# Mutating an antibody Fv against a cyanobacterial protein

Our target was a cyanobacterial protein, with this sequence: MLTSLLEQQWEGKYVLTLSFDSPFISLETWQEKQEKIAKFFGPDLEVNISQPQEKVVLINLISQLALP

We began with this antibody Fv, numbered sequentially along each chain: VH: QVQLVQSGAEVKKPGSSVKVSCKASGGFLGLYAYGWVRQAPGQGLEWVGSVALVYGDANYARKFQGRVTITADKSSNIAYMELTSLRFEDTAVYYCARSLYFFLRDIEGLFFYIITVWGQGTTVTVSS VL: QSALTQPPSASGSPGQSVTISCTGTYNDVGRYNSVSWYQQHAGKVPKLMIFETSKRHSGVPDRFSGSKSGNTASLTVSGLQAEDEADYYCSSAEDDGRSLVFGGGTKLTVL

This is the structural model for those sequences.
């Protein structure tokens, strides 16, 4: 279940961090879906999936700022 | 701090068209959809539609299909909504909306649609 | 097009709790956690309060809480204050995976 949204900007990149409570779905299962997640947002997005603590999954969505 | 800055108020006659703009200060973000929610005087919020920036596909509420076109110009960071064949009931404030959405049903936590930023609104008045 | 049903009004006295319901179907409210709640003060733009049924957006006081049971989502405002007087809208992702729907809105009056 999605629990938080954090928007940040680092070094010309936009980072959206999605935090999930994942008591029943393993990190491995989330990582198996990483390609689907990346395809949903398209080729300009870097997706990083991690588990900072038990039953918590983070998805970092990293986008380059497309400044004209 | 992201802002959505919309074009000014419009007064239009029935049968005409209106095109409302919305500029994303700080630029578009490819992970979002940009769209429109309207509110007629004294009425509730009504979703009109949105455009996903990455693939450029637009989705519209059924009642507006055939009359609305939502587009985005990535080079200018401006989204547009054009509504045609205007009627008196189209009189409303039209809000630009930046939405985070995800529709991957095979991952329960990734089925959501959240409006994270709202524009200031553009009043469209349809009057004879 | 499915609709979310909200009571048109709700009221409470300062310090009390008020609950606003949002009823949909299994495919929009019951199955997923996609319900959000927006607050709109008179003459102002809407503001995100609750997302994913129960999660407070940044800066939202913890006296605002969300839950659901079956096909009904609920917004509860505890410790009611005068500034809570506003219109409240629920929303959900539609089962078509492409669109959003709003409830009709609830005018909350602080007595």

Every structure and binding outcome here came from computational prediction, and none was measured.

## Heavy p.Val54Leu and p.Ile114Tyr

As a variant of the starting design, our first incumbent, heavy p.Val54Leu with p.Ile114Tyr was a far weaker predicted binder. Heavy Val54, in CDR-H2, had rested against target Phe41, while heavy Ile114, in CDR-H3, had grazed target Leu2 and Leu5. Both side chains grew, so crowding was possible, but the mutant could not be placed reliably enough to tell.

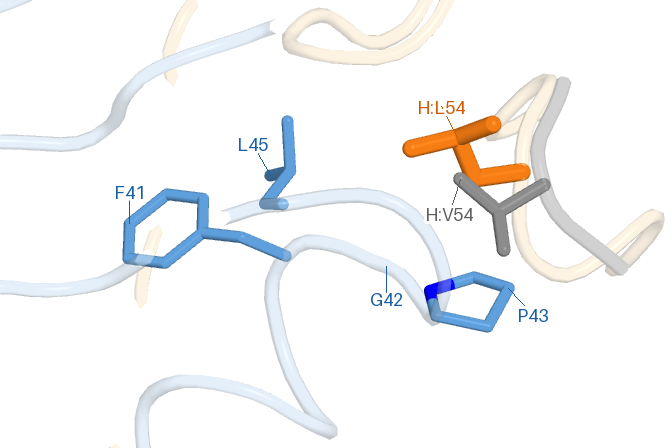
Heavy p.Val54Leu near target Phe41, Gly42, Pro43 and Leu45, with the old side chain gray, the new one orange and target residues blue. In every panel, a dashed line is a polar contact in that particular model; the text goes by what most predictions agree on, which may be fewer bonds.

## Heavy p.Asp106Thr and p.Phe112Tyr

For heavy p.Asp106Thr with p.Phe112Tyr, both in CDR-H3, predicted affinity fell sharply versus the incumbent. Heavy Asp106 had formed salt bridges with target Lys33 and Lys36, and heavy Phe112 had touched target Leu2. Threonine removed the charge and tyrosine added a hydroxyl at a hydrophobic contact. Either might have hurt, but no trustworthy pose emerged.

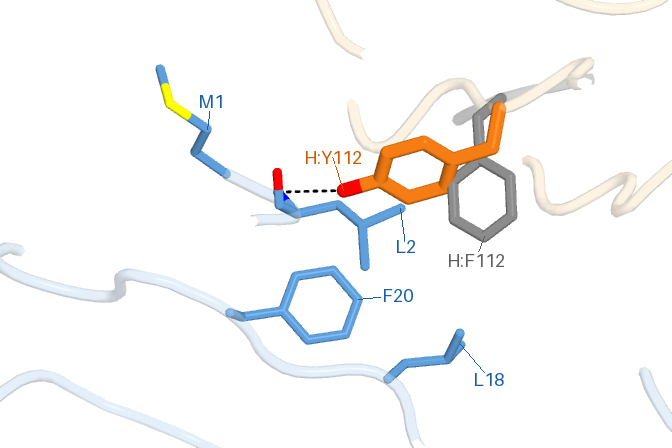
Heavy p.Phe112Tyr beside target Met1, Leu2, Leu18 and Phe20.

## Heavy p.Leu31Gln

So here was the deal with heavy p.Leu31Gln: it was predicted to bind better, and it became the incumbent. This CDR-H1 leucine had nestled among target Tyr14, Leu16, Phe41 and Leu45. Glutamine gave up Phe41, kept the others and reached target Leu61, hydrogen bonding to its backbone and to target Ser63. Heavy Tyr32 also gained contact with target Leu16. Glutamine probably suited this spot because its stem could lie against hydrophobic residues while its amide found polar partners.

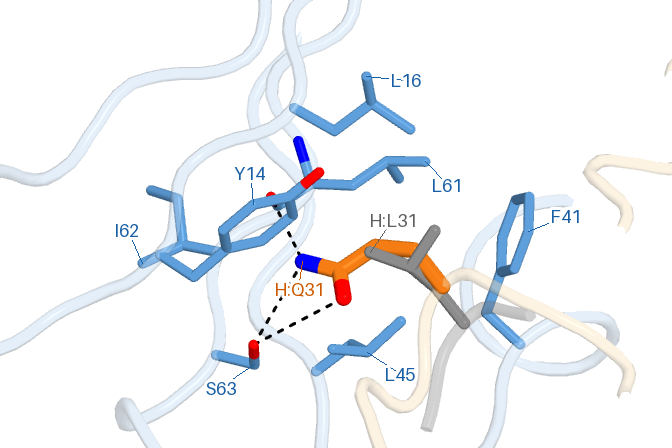
Heavy p.Leu31Gln among target Tyr14, Leu16, Phe41, Leu45, Leu61 and Ser63.

## Heavy p.Tyr32Phe

As a variant of the incumbent, heavy p.Tyr32Phe was a weaker predicted binder. The CDR-H1 ring still lay against target Tyr14 and Leu16, but its hydrogen bonds to target Glu7 and Tyr14 vanished, as did the bond from heavy Gln31 to target Ser63. Only a hydroxyl had been removed, which suggested that this group helped anchor the loop.

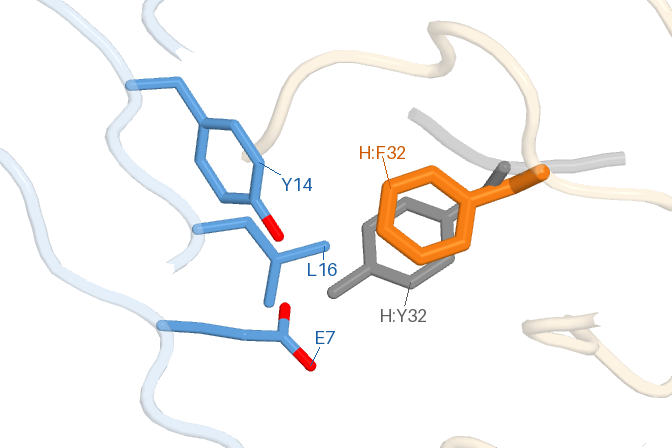
Heavy p.Tyr32Phe beside target Glu7, Tyr14 and Leu16.

## Heavy p.Gln31Ile, p.Tyr32Phe and p.Phe103Lys

With heavy p.Gln31Ile, p.Tyr32Phe and p.Phe103Lys, computed affinity diminished versus the incumbent. Heavy Ile31 recovered target Phe41 but lost Leu61 and glutamine's hydrogen bonds. Heavy Phe32 touched only target Tyr14, and heavy Lys103 in CDR-H3 merely brushed target Phe40, as phenylalanine had. The missing tyrosine hydroxyl may have been explanation enough, leaving the other mutations hard to judge.

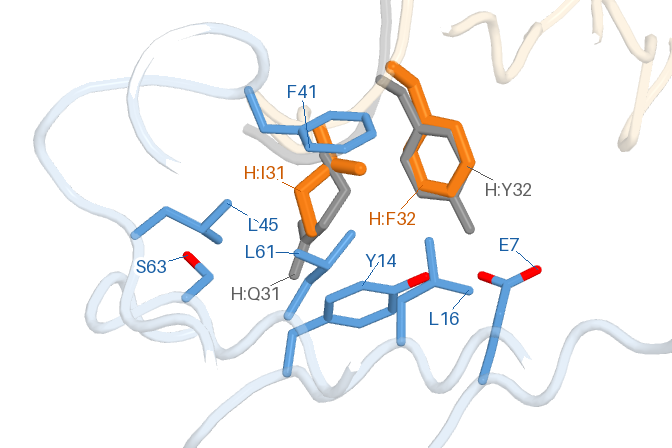
Heavy p.Gln31Ile and p.Tyr32Phe near target Glu7, Tyr14, Leu16, Phe41 and Leu61.

## Heavy p.Phe28Tyr

Here was the story with heavy p.Phe28Tyr: it was predicted to bind worse than the incumbent. This CDR-H1 ring went from skimming target Ala66 to leaning on target Tyr14, Ser63 and Leu65. But look at its neighbours. Heavy Leu29 lost target Tyr14, and heavy Gln31 lost target Leu16 and its bond to the Leu61 backbone. In this loop, the new contacts apparently cost more than they returned.

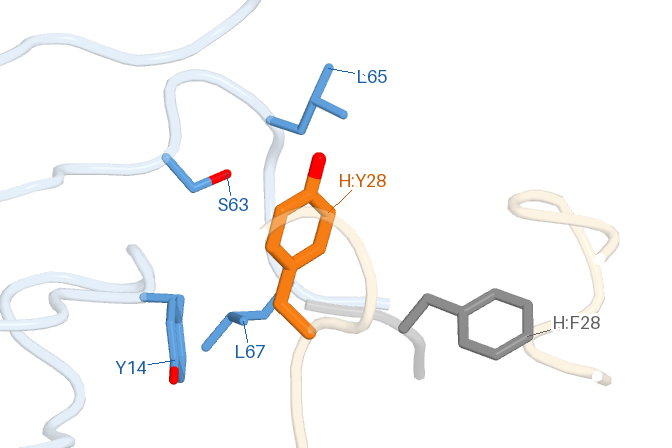
Heavy p.Phe28Tyr near target Tyr14, Ser63, Leu65 and Leu67, with the old binder laid onto the new pose.

## Heavy p.Leu29Ser, p.Gln31Ile and p.Tyr32Phe

As a variant of the incumbent, heavy p.Leu29Ser with p.Gln31Ile and p.Tyr32Phe was a weaker binder in the model. Heavy Ser29 still touched target Tyr14, and heavy Ile31 and Phe32 kept their predecessors' nonpolar contacts. What disappeared was the hydrogen bonding to target Glu7, Tyr14, Leu61 and Ser63. Again, the missing hydroxyl at heavy 32 was a likely contributor.

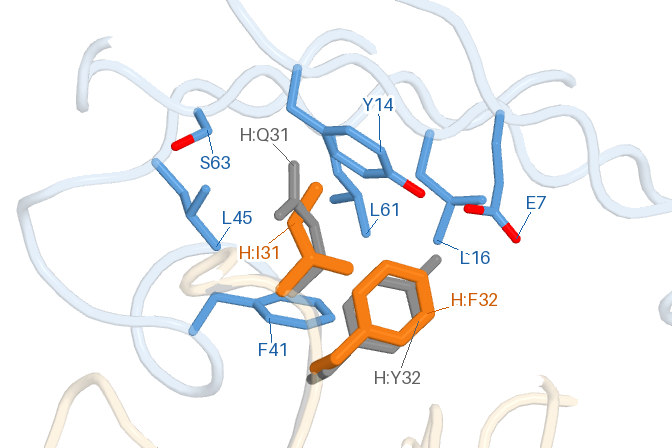
Heavy p.Gln31Ile and p.Tyr32Phe with target Glu7, Tyr14, Leu16, Leu45, Leu61 and Ser63.

## Heavy p.Tyr32Val, p.Tyr101Trp and p.Phe112Tyr

For heavy p.Tyr32Val, p.Tyr101Trp and p.Phe112Tyr, predicted affinity dropped far below the incumbent's. Valine removed the ring and hydroxyl that had engaged target Glu7, Tyr14 and Leu16. Tryptophan enlarged a CDR-H3 contact with target Phe40, and tyrosine again added polarity where the binder had met target Leu2. The mutant's placement was too uncertain to separate these effects.

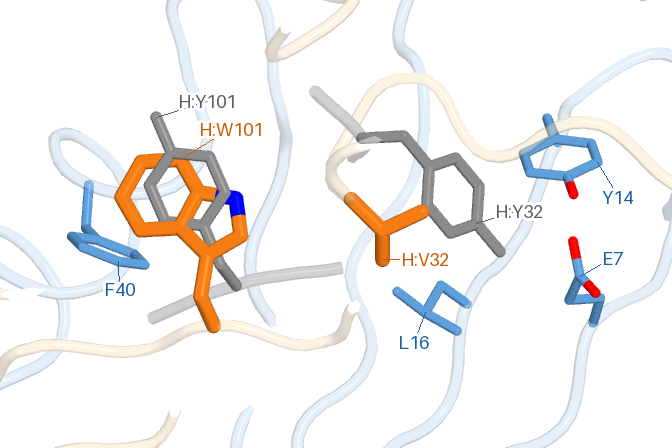
Heavy p.Tyr32Val and p.Tyr101Trp near target Glu7, Tyr14, Leu16 and Phe40.

## Heavy p.Phe102Tyr and light p.Phe51Tyr

So here was the deal with heavy p.Phe102Tyr and light p.Phe51Tyr: the mutant was predicted to bind much worse than the incumbent. Heavy Phe102 in CDR-H3 had sat against target Ile37, Phe40 and Phe41, on a helix. Light Phe51, in the framework, had covered the target strand from Leu2 to Leu5. Burying a hydroxyl without a partner is costly, and either site might have paid that price, though no reliable pose showed it.

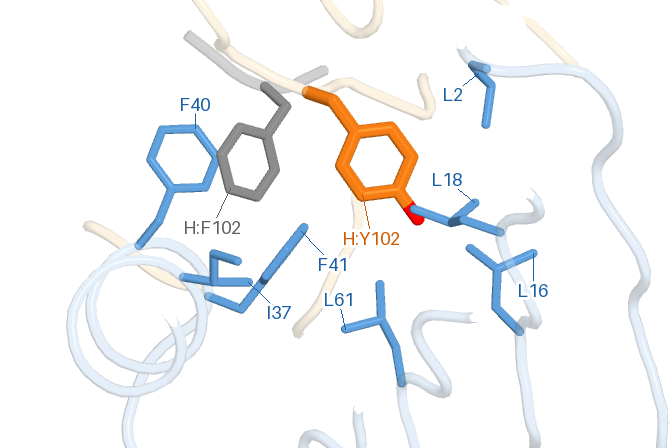
Heavy p.Phe102Tyr near target Ile37, Phe40 and Phe41, with the mutant laid onto the earlier design's pose.

## Heavy p.Asp106Glu

As a variant of the incumbent, heavy p.Asp106Glu was a far weaker predicted binder. Glutamate kept the salt bridge to target Lys36 and still touched Lys33, but no longer paired with its charge. Farther away, heavy Gln31 lost target Leu16 and Leu61, while heavy Val54 and Tyr55 picked up target Pro43. The charge was unchanged, so I would infer that the extra length fitted the lysines poorly and shifted the binder.

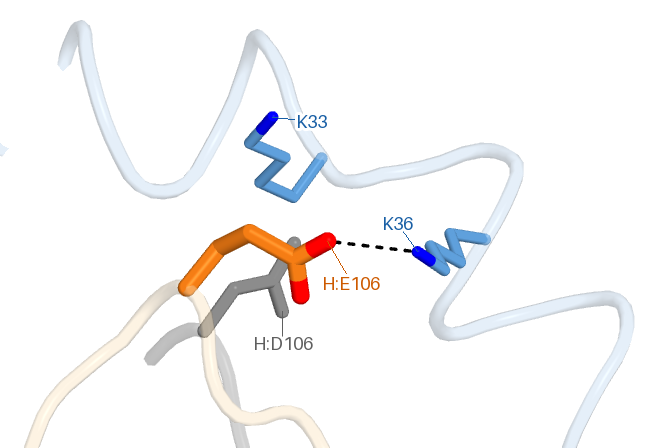
Heavy p.Asp106Glu beside target Lys33 and Lys36.

## Heavy p.Gln31Ile with light p.Ser34Gly and p.Lys55Ser

With heavy p.Gln31Ile, light p.Ser34Gly and light p.Lys55Ser, predicted affinity was roughly retained, and the incumbent stayed. Heavy Ile31 gave up glutamine's hydrogen bonds but added target Phe41 to its contacts with Tyr14, Leu16, Leu45 and Leu61. Light Ser55 in CDR-L2 kept lysine's contact with target Thr3 and bonded to the target Leu2 backbone. Neither residue at light 34, in CDR-L1, held steady contact. Gains and losses seemed to balance.

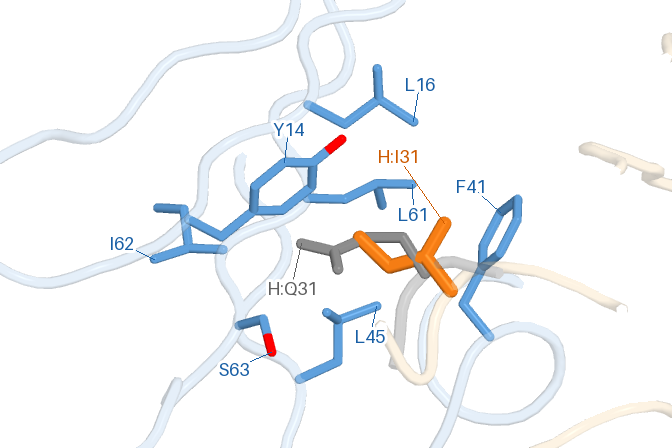
Heavy p.Gln31Ile among target Tyr14, Leu16, Phe41, Leu45, Leu61 and Ser63.

## Heavy p.Gln31Ile and p.Ala52Arg with light p.Lys55Ser

Here was the story with heavy p.Gln31Ile, heavy p.Ala52Arg and light p.Lys55Ser: the mutant was predicted to bind better, and it became the incumbent. Heavy Ile31 and light Ser55 behaved as before. In CDR-H2, heavy Ala52 had made no lasting contact, whereas the long arginine hydrogen bonded to the backbone of target Phe40. Heavy Tyr55 also gained target Pro43, and heavy Leu100 gained target Phe41. Arginine was a tempting explanation, but this mutant also differed from the previous one in keeping light Ser34.

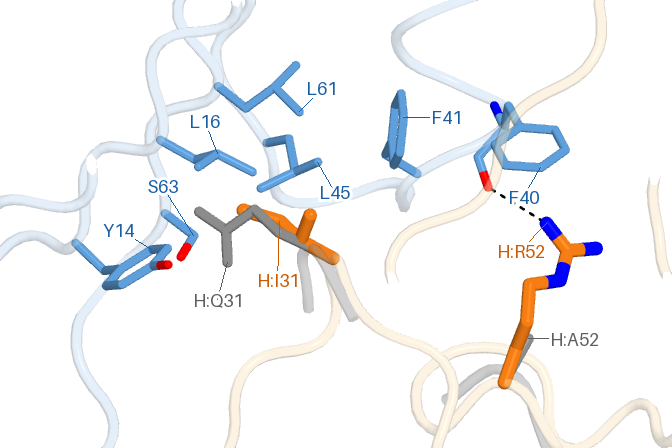
Heavy p.Gln31Ile and p.Ala52Arg near target Tyr14, Leu16, Phe40, Phe41, Leu45 and Leu61.

## Heavy p.Phe28Tyr and p.Tyr113Leu

As a variant of the incumbent, heavy p.Phe28Tyr with p.Tyr113Leu was a stronger predicted binder, and it took over. Heavy Tyr28 again left the fringe of target Ala66 for Tyr14 and Ser63, this time at no cost to the contacts of heavy 31. Heavy 113, in CDR-H3, had no persistent contact before or after, though heavy Leu100 traded target Phe41 for Leu5. Perhaps Tyr28 suited an isoleucine at heavy 31 better than a glutamine, or perhaps Leu113 reshaped its loop. The contacts did not settle it.

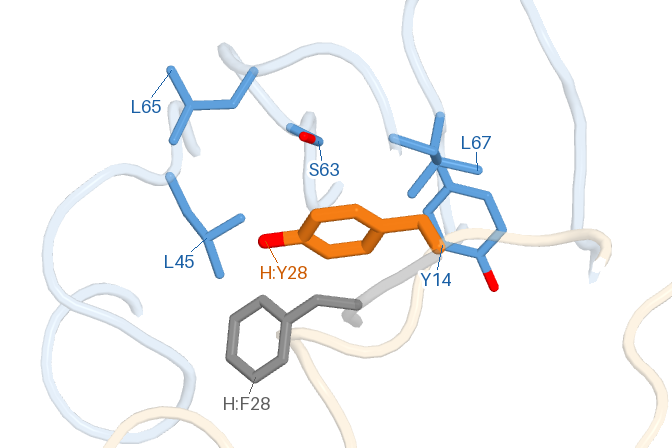
Heavy p.Phe28Tyr near target Tyr14, Leu45, Ser63 and Leu65, with the old binder laid onto the new pose.

## Heavy p.Ile31Pro, p.Val54Thr and p.Leu100Val

For heavy p.Ile31Pro, p.Val54Thr and p.Leu100Val, modelled affinity diminished versus the incumbent. Heavy Pro31 lost target Tyr14, heavy Thr54 touched target Gly42 instead of Pro43, and heavy Val100 kept target Leu5 and Leu16. A new salt bridge from heavy Lys74 to target Asp44 did not make up the difference. Proline may have constrained CDR-H1, but the more polar threonine or smaller valine could also have contributed.

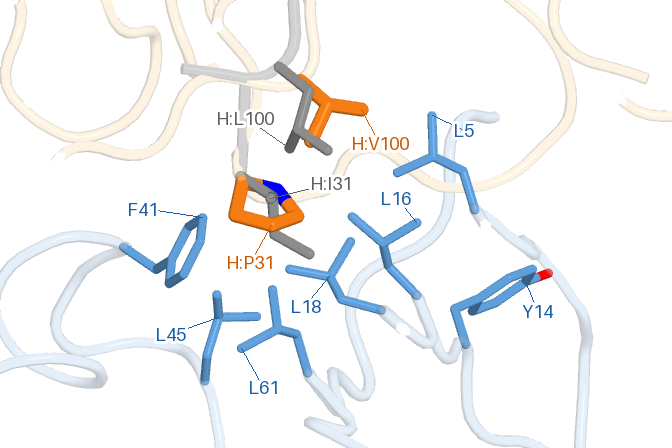
Heavy p.Ile31Pro and p.Leu100Val near target Leu5, Tyr14, Leu16, Phe41, Leu45 and Leu61.

## Heavy p.Ile31Val, p.Arg52Trp and p.Tyr55Ser

So here was the deal with heavy p.Ile31Val, p.Arg52Trp and p.Tyr55Ser: the mutant was predicted to bind far worse than the incumbent. Heavy Val31 retained only target Phe41. Heavy Trp52 and Ser55 made no stable contact, forfeiting hydrogen bonds to the backbones of target Phe40 and Lys39, respectively, and the tyrosine's hold on target Gly42 and Pro43. Together, the mutations seemed to loosen both CDR-H1 and CDR-H2.

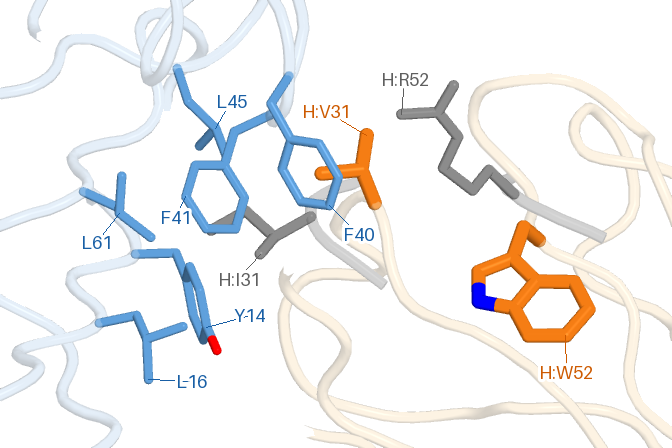
Heavy p.Ile31Val and p.Arg52Trp near target Tyr14, Leu16, Phe40, Phe41, Leu45 and Leu61.

## Heavy p.Arg52Met and p.Phe102Tyr with light p.Asn33Ile

As a variant of the incumbent, heavy p.Arg52Met and p.Phe102Tyr with light p.Asn33Ile was a much weaker predicted binder. Methionine could not replace arginine's bond to the target Phe40 backbone. Heavy Tyr102 kept target Phe41 but lost Ile37 and Phe40, and light Ile33 in CDR-L1 let go of target Met1. A hydroxyl at heavy 102 again looked unwelcome, though it was never tested alone.

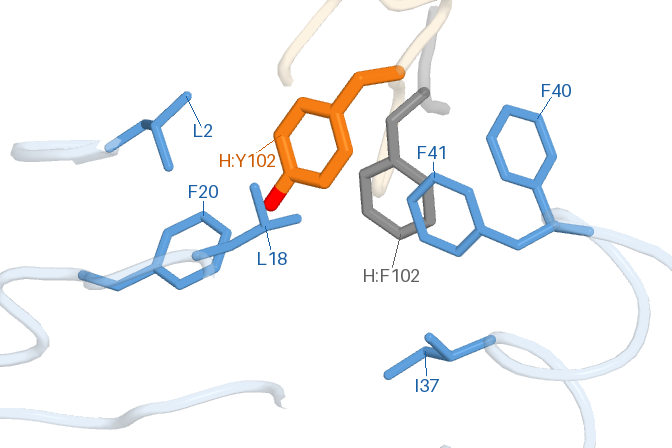
Heavy p.Phe102Tyr near target Leu2, Leu18, Phe20, Ile37, Phe40 and Phe41.

## The final design

The best design carried heavy p.Phe28Tyr, p.Leu31Ile, p.Ala52Arg and p.Tyr113Leu, plus light p.Lys55Ser. It was predicted to bind far better than the starting Fv, with a confidently modelled interface.

Here was its sequence: VH: QVQLVQSGAEVKKPGSSVKVSCKASGGYLGIYAYGWVRQAPGQGLEWVGSVRLVYGDANYARKFQGRVTITADKSSNIAYMELTSLRFEDTAVYYCARSLYFFLRDIEGLFFLIITVWGQGTTVTVSS VL: QSALTQPPSASGSPGQSVTISCTGTYNDVGRYNSVSWYQQHAGKVPKLMIFETSSRHSGVPDRFSGSKSGNTASLTVSGLQAEDEADYYCSSAEDDGRSLVFGGGTKLTVL

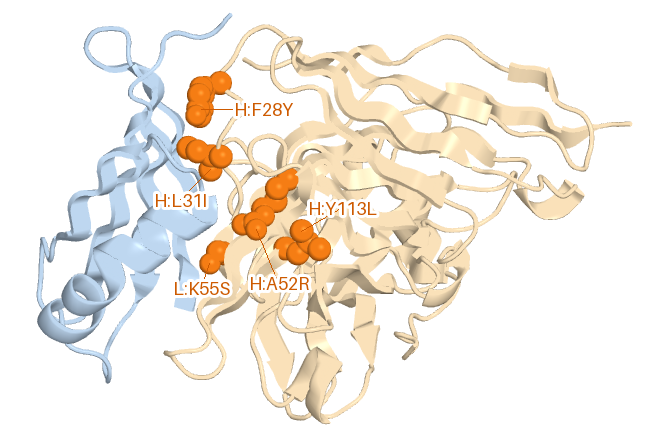
The whole final complex, with the target pale blue, the binder pale orange and side chains that differ from the start as orange spheres.

## What this target wanted

The predictions favored a hydrophobic centre edged with well-placed polar groups. The clearest preferences, from single mutations, were tyrosine at heavy 32, bonding to target Glu7 and Tyr14, and aspartate at heavy 106, pairing with target Lys33 and Lys36. At heavy 31, glutamine or isoleucine served, each reaching from target Tyr14 across to Leu61.

Evidence from combined mutations favored phenylalanine at heavy 102 against target Ile37, Phe40 and Phe41, and at heavy 112 and light 51 near target Leu2. It also favored side chains that bonded to the target backbone: heavy Arg52, heavy Tyr55 and, more tentatively, light Ser55. Tyrosine at heavy 28 appeared acceptable only in the right company.

The predictions argued against removing the hydroxyl at heavy 32 or lengthening the acid at heavy 106. Less directly, they discouraged valine or proline at heavy 31, hydrophobic replacements for heavy Arg52, and hydroxyls on those phenylalanines at heavy 102, heavy 112 and light 51.